Scientist: The target is a DUF3168 domain-containing protein from Holdemanella, possibly just one domain of it. The site is a patch of strands and neighboring loops, and the binder is a 75-residue minibinder.

Target sequence: MISESIYELLGQALDKKYDTYYLDQAPDDADCPYIQMYSIYDSPSQFKDCESGSFNLDVHVWHYRLDKRKEVANIMDDILRIAKQLKIEGHSVMCLCDGRRILVDNSTSTTYLHGVITLNFKYI

Starting binder: DPNEIEILVNAYLDSDGLYEYKILTEDDDLYKAKAKKADDEALAKVLSKFFSDVEVKAIDEYENSIQVDAVGKPN

Structure prediction before any mutation:
């Protein structure tokens, strides 16, 4: 599937520059910042004439230093830039940012910054 | 620019010797067209049917096809 190929290529590209983990695989003592690749939320378009489609992907950024909000934002900008540069043989691909937010996570004794960027991919 | 949208183009040479253009926008609009060529002039002419102020950002050329990233304003 094209969506899985894009997911894998994005993860590989991000891993070249950042500590990148999949789903719950980040260790409890992971150095920050790190990127967490999340599940694909796939709602493939049913364009009648081809393998065109669309899907969403959430990418998470974690940092445990509250004074690093700008760094988290810059990483999310970089994720989008890298995602927009992905090439898949036989398909044109577009990536849009459907949303991004940075939250403060106070659920433990350590306060974290938690960035979430939602990427929308379209392909023809 | 609030009216400018991202555009994907795929044009491939079909068995009849014509290029079939598929055009997808960030708003999920899909357009189709056919033309005899897939050079820069033909691409611009095809895109002008649906958009204005088109700026081509990238072209990847293959033996029998092109893949294009562009921006433009819907007509």
């Amino acid at each position: 599937m094209i969506s899985e190929s894009i997911y894998e290529l994005l993860g590989q590209a991000l891993d070249k520059k950042y500590d990148t983990y999949y789903l719950d695989q980040a260790p409890d003592d992971a150095d920050c910042p790190y990127i967490q690749m999340y599940s694909i939320y796939d709602s493939p378009s049913q364009f009648k004439d081809c393998e065109s489609g669309s899907f969403n992907l959430d990418v998470h950024v974690w940092h445990y230093r509250l004074d690093k909000r700008k760094e988290v934002a810059n990483i999310m900008d970089d994720i989008l830039r890298i995602a927009k540069q992905l090439k898949i043989e036989g398909h044109s691909v577009m990536c849009l940012c459907d949303g991004r937010r940075i939250l403060v996570d106070n659920s433990t004794s350590t306060t974290y910054l938690h960035g979430v960027i939602t990427l929308n991919f379209k392909y023809i | 620019d609030p009216n400018e949208i991202e555009i994907l183009v795929n044009a491939y040479l079909d068995s009849d010797g014509l290029y079939e253009y598929k055009i997808l926008t960030e708003d999920d609009d899909l357009y189709k067209a056919k033309a005899k060529k897939a050079d820069d002039e033909a691409l611009a002419k095809v895109l002008s049917k649906f958009f204005s102020d088109v700026e081509v950002k990238a072209i990847d050329e293959y033996e029998n096809s092109i893949q294009v990233d562009a921006v433009g304003k819907p007509n």

How do they meet?

Colleague: All structures and binding effects here are computed, not measured. The binder's Leu8 rests on the target's Ser92, Val93, Met94 and Ile124, and its Leu24 on Phe47 and Ile124. Salt bridges join binder Lys22 to target Asp49, Asp28 to Lys122, Glu6 to Lys84, and Asp60 and Asp69 to Lys87. Each candidate is compared with the reference, the best design so far.

Scientist: What about these binder replacements together: isoleucine 7 to threonine, leucine 8 to phenylalanine, valine 9 to isoleucine and glutamate 26 to aspartate?

Colleague: The predicted effect is negative, and no reliable complex emerges. Phenylalanine may be too bulky for Leu8's place against the target's Val93 and Met94, but the replacements cannot be judged separately.

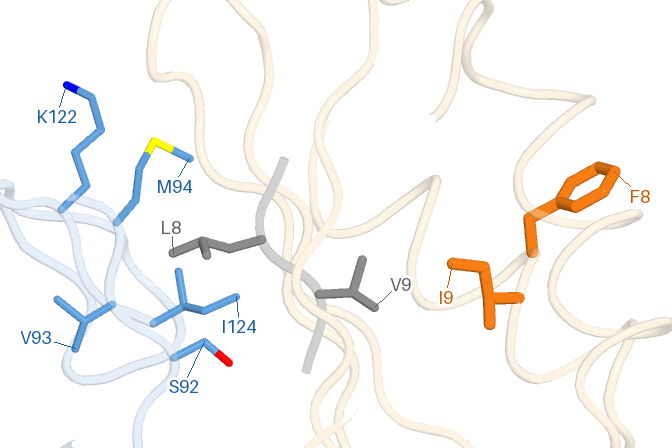
Leucine 8 to phenylalanine and valine 9 to isoleucine, overlaid on the reference pose near target Ser92, Met94 and Ile124, with old side chains gray, new ones orange and target residues blue. Here and below, any dashes link polar atoms that lie close in one sampled model; a bond that most other predictions lack is treated as absent in the text.

Scientist: And glutamate 26 to lysine?

Colleague: The predicted effect is neutral, so the reference stays. This loop residue keeps the target's Leu96 but leaves Met94, while small contacts appear elsewhere. Its charge seems unimportant.

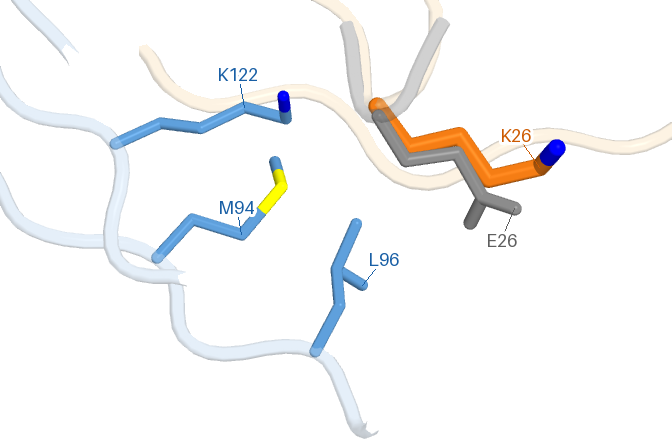
Glutamate 26 to lysine, beside target Met94, Leu96 and Lys122.

Scientist: Leucine 8 to isoleucine?

Colleague: The predicted effect is strongly positive, making this the reference. The first-strand side chain touches the same target residues, but binder Asn10 gains hydrogen bonds to the backbone of Gly90 and Ile124, and Leu24 reaches Lys122. The altered branching may seat this particular sequence better.

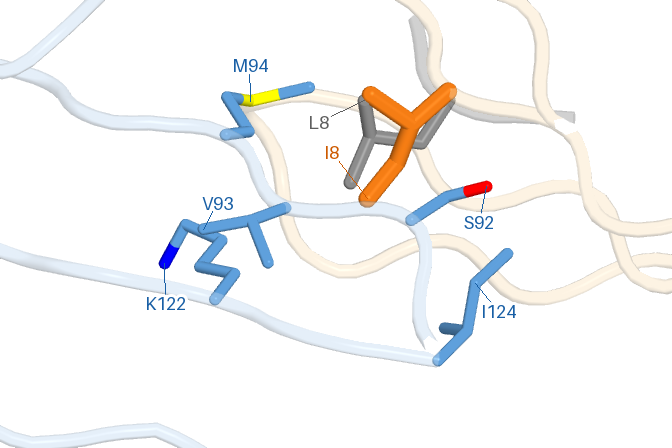
Leucine 8 to isoleucine, among target Ser92, Val93, Met94 and Ile124.

Scientist: Leucine 24 to phenylalanine?

Colleague: That has a negative predicted effect. The ring, on the second strand, keeps the target's Phe47, Lys122 and Ile124, but binder Asn10 loses its bond to Ile124. Extra bulk may shift the fit.

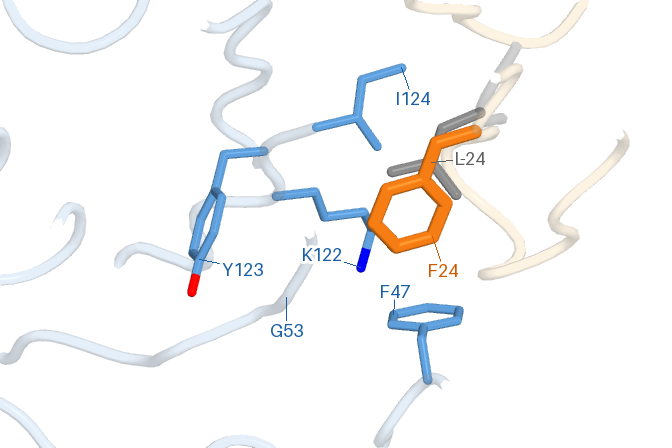
Leucine 24 to phenylalanine, near target Phe47, Lys122 and Ile124.

Scientist: What does glutamine 67 to asparagine do?

Colleague: Its predicted effect is negative. From the fifth strand, glutamine hydrogen-bonds to the target backbone at Ile88, Gly90 and His91. The shorter amide keeps His91 and adds Ser92, while binder Asn10 loses its backbone bonds. Leaving Gly90 without a partner may be the cost.

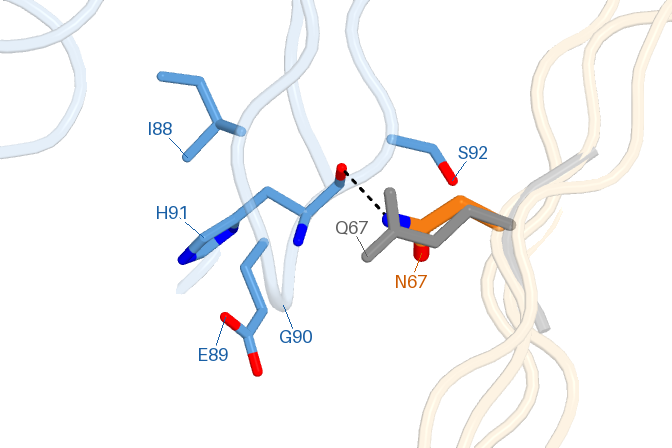
Glutamine 67 to asparagine, beside target Ile88 through Ser92.

Scientist: Take asparagine 3 to glycine, asparagine 10 to histidine, serine 65 to tyrosine and glutamine 67 to threonine.

Colleague: The predicted effect is positive, and all are carried forward. His10 keeps the bond to the target's Gly90 and lies against His91 and Ile124. Tyr65 packs and hydrogen-bonds at Gly90, which Ser65 does not, perhaps compensating as Thr67 gives up the loop for Ser92. Position 3 stays out of contact. No single replacement can take the credit.

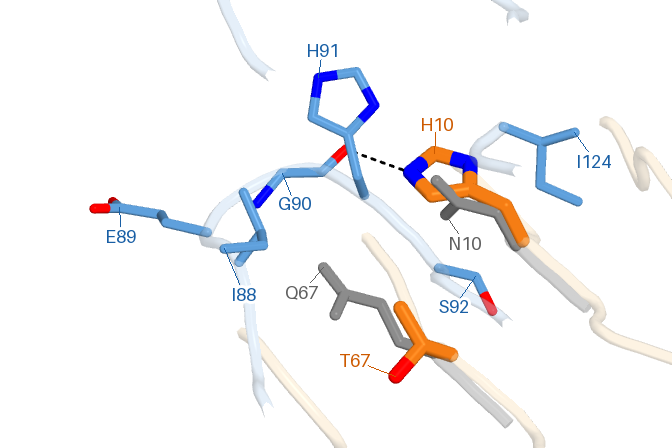
Asparagine 10 to histidine and glutamine 67 to threonine, near target Gly90, His91, Ser92 and Ile124.

Scientist: Aspartate 40 to glutamate?

Colleague: Essentially no change is predicted, and the reference stands. Neither acid makes lasting target contact from this helix position.

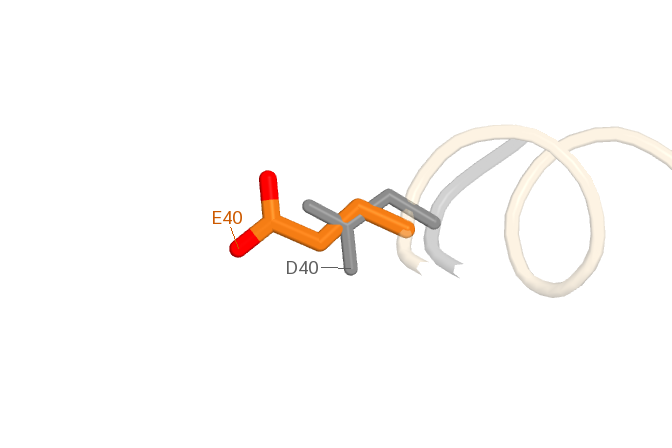
Aspartate 40 to glutamate, with no target residue close enough to draw.

Scientist: How about glutamate 6 to proline, isoleucine 7 to leucine, isoleucine 23 to threonine and leucine 24 to phenylalanine?

Colleague: The predicted effect is strongly negative, with no dependable binding arrangement. Proline cannot keep Glu6's salt bridge to the target's Lys84 and may disrupt the strand. Phe24 is already unfavorable alone, so the blame may be shared.

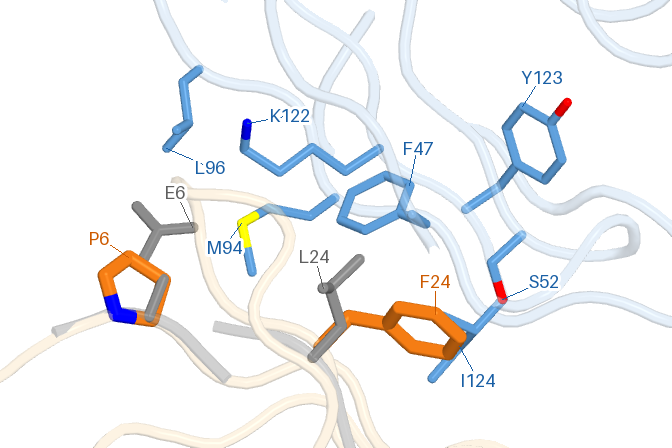
Leucine 24 to phenylalanine and glutamate 6 to proline, overlaid on the reference pose near target Phe47, Met94 and Lys122.

Scientist: Isoleucine 8 to valine, isoleucine 23 to asparagine, glutamate 26 to alanine and lysine 32 to methionine?

Colleague: Here the predicted effect is heavily negative, and the binder's placement becomes uncertain. Valine may underfill the patch around the target's Val93 and Met94, and asparagine removes a hydrophobic strand residue. Their shares are unresolved.

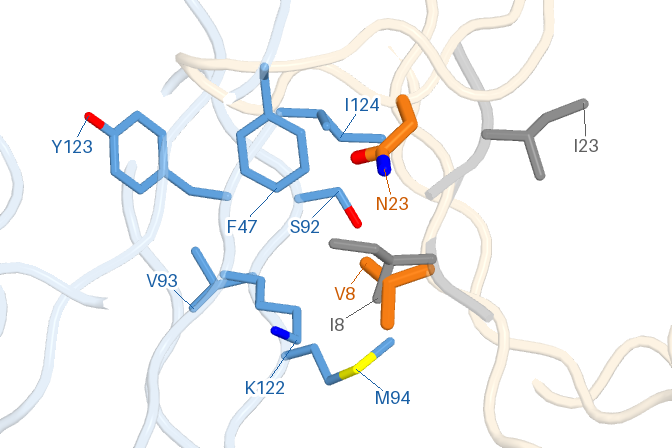
Isoleucine 8 to valine and isoleucine 23 to asparagine, overlaid on the reference pose near target Val93, Met94 and Ile124.

Scientist: Consider histidine 10 to tryptophan, leucine 24 to tyrosine and aspartate 60 to asparagine.

Colleague: The predicted effect comes out negative. Trp10 trades the target's Gly90 and His91 for Cys50, Tyr24 loses Phe47 and Ile124, and uncharged Asn60 loses the Lys87 salt bridge. Any of these could contribute.

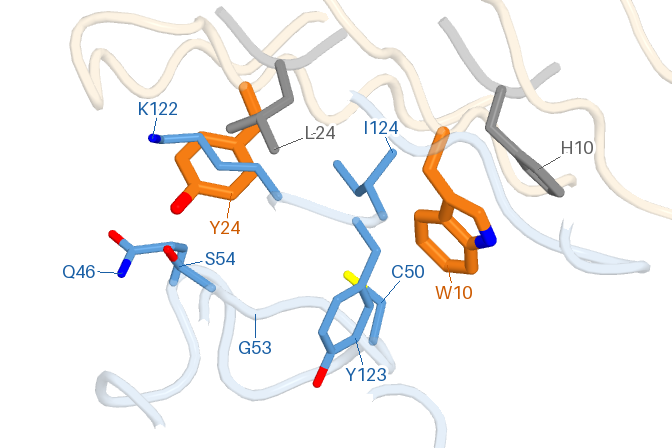
Leucine 24 to tyrosine and histidine 10 to tryptophan, near target Cys50, Lys122 and Ile124.

Scientist: Alanine 58 to serine?

Colleague: The predicted effect is negligible, so it is not kept. Alanine on this fourth strand has no stable target contact, and serine only grazes Lys87.

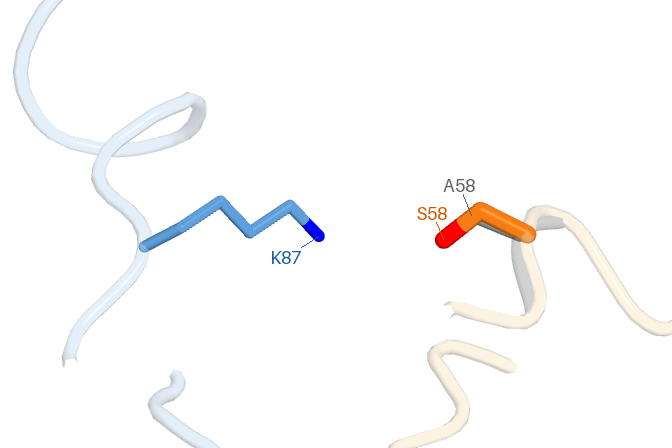
Alanine 58 to serine, beside target Lys87.

Scientist: Isoleucine 23 to lysine?

Colleague: A large negative effect is predicted, with no credible complex. Ile23 only brushes the target's Ile124, so contacts do not explain it. It may support the binder's own fold, which would also fit the candidates carrying threonine or asparagine there.

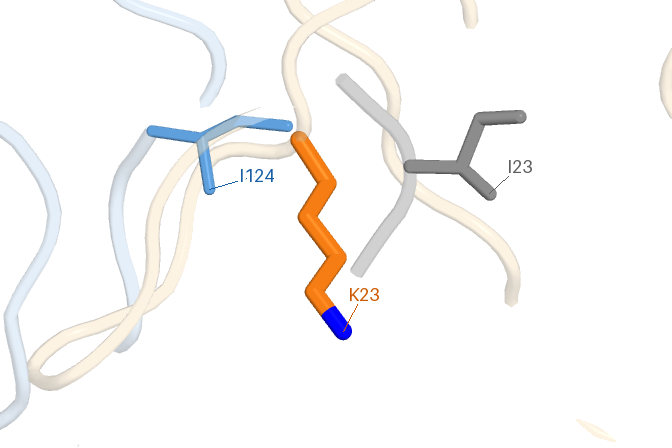
Isoleucine 23 to lysine, overlaid on the reference pose near target Ile124.

Scientist: What of isoleucine 8 to leucine, lysine 57 to glutamate and aspartate 69 to leucine?

Colleague: This has a positive predicted effect and becomes the reference. Leu69 exchanges a salt bridge with the target's Lys87 for hydrophobic packing on Met94. Leu8 covers the same patch as isoleucine, and position 57 stays off the interface. Binder His10 shifts its hydrogen bond from Gly90 to Ser92, and Glu6 leaves Lys84 for Leu96. Covering Met94 plausibly helps, though that is not isolated, and the best choice at position 8 may depend on its neighbors.

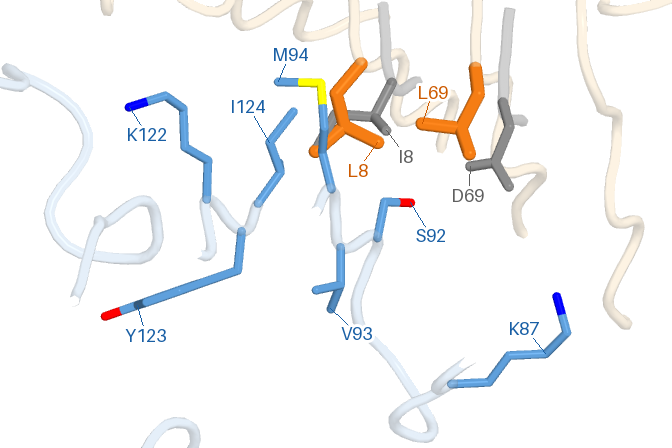
Isoleucine 8 to leucine and aspartate 69 to leucine, near target Lys87, Val93, Met94 and Ile124.

Scientist: Threonine 25 to serine, glutamate 26 to asparagine, aspartate 28 to glycine and aspartate 60 to arginine?

Colleague: The predicted effect is sharply negative. Positions 25 and 26 change only light contacts, but Gly28 loses the salt bridge to the target's Lys122 and most contact with Phe47. Arg60 bonds to the backbone of Lys84 and Leu86, yet puts positive charge beside Lys87. Losing these charge pairs is a likely cause.

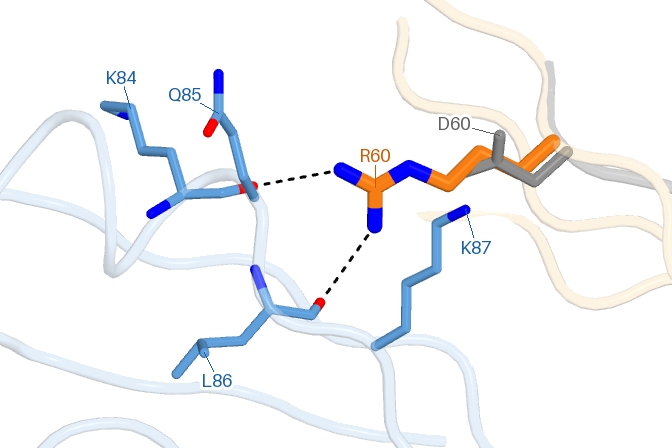
Aspartate 60 to arginine, beside target Lys84, Leu86 and Lys87.

Scientist: Lysine 22 to arginine, glutamate 26 to glutamine and tyrosine 62 to phenylalanine?

Colleague: Together their predicted effect is strongly negative. Arg22 still pairs with the target's Asp49 but leaves Ile124, and binder His10 loses His91 and its bond to Ser92. Gln26 gains packing on Met94 and Leu96, and Phe62 on Gly90, so the contacts only partly explain the drop.

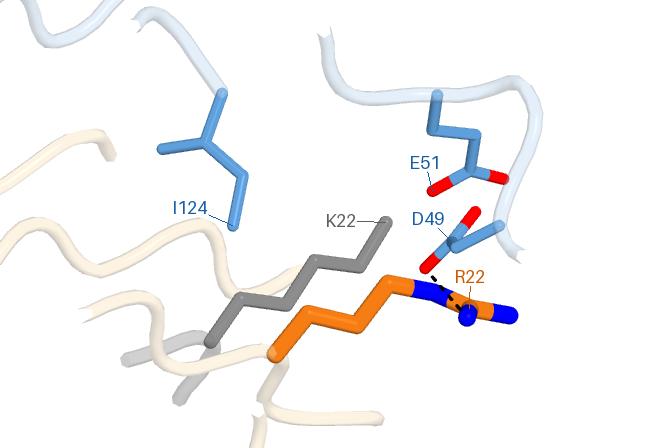
Lysine 22 to arginine, near target Asp49, Glu51 and Ile124.

Scientist: Aspartate 28 to tryptophan?

Colleague: That is strongly negative in prediction, leaving no trustworthy complex. Asp28, on the third strand, touches the target's Phe47 and pairs with Lys122. Tryptophan removes the charge and may crowd the spot. Glycine also lacks that charge, suggesting the acid matters.

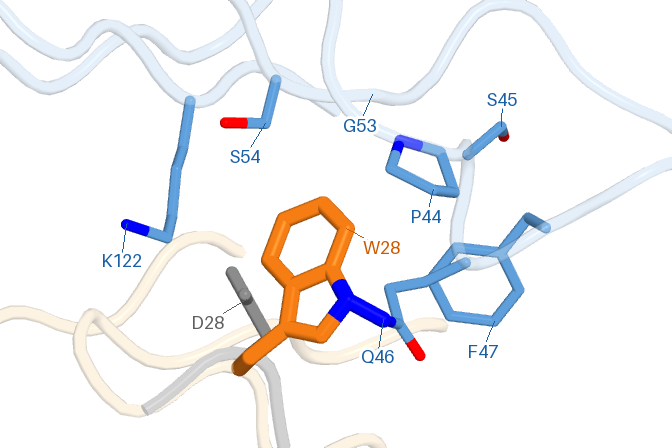
Aspartate 28 to tryptophan, near target Phe47 and Lys122.

Scientist: Tyrosine 65 to tryptophan?

Colleague: The predicted effect is about nil, and tyrosine stays. Tryptophan still lies against the target's Gly90 without the hydrogen bond, so ring packing may suffice.

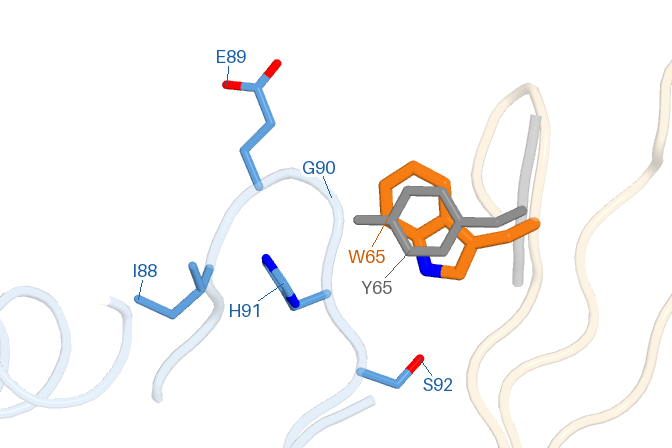
Tyrosine 65 to tryptophan, beside target Glu89, Gly90 and His91.

Scientist: Which design comes out best overall?

Colleague: The one carrying Gly3, His10, Glu57, Tyr65, Thr67 and Leu69, with Leu8 restored. It is predicted to bind far better than the start, with a confidently modelled interface.

Final binder: DPGEIEILVHAYLDSDGLYEYKILTEDDDLYKAKAKKADDEALAKVLSKFFSDVEVEAIDEYENYITVLAVGKPN

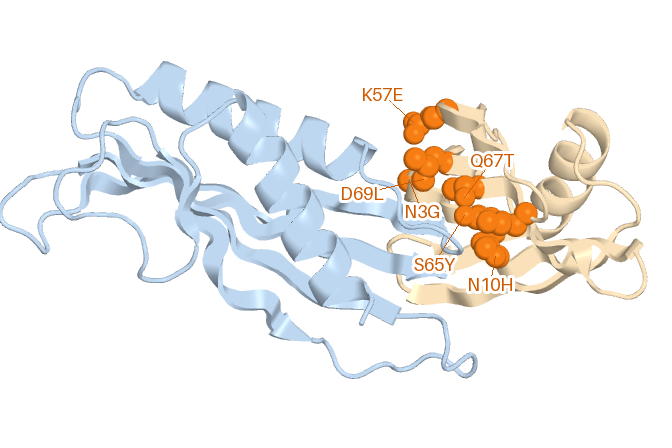
The whole final complex, with the target pale blue, the binder pale orange and side chains that differ from the start as orange spheres.

Scientist: So what does this target want from a binder?

Colleague: The predictions favor medium aliphatic side chains at the center: leucine or isoleucine at binder position 8 over the target's Val93, Met94 and Ile124, and leucine at 24 against Phe47 and Ile124. Around them, they favor Lys22 facing Asp49, Asp28 facing Lys122 and Asp60 facing Lys87, plus an aromatic ring at 65 on Gly90. His10 and Thr67 at Ser92 and Leu69 on Met94 also belong, though their support comes from combined replacements.

The predictions argue against aromatic rings at 24, tryptophan at 28, and polar replacements for Ile23, even though it hardly meets the target.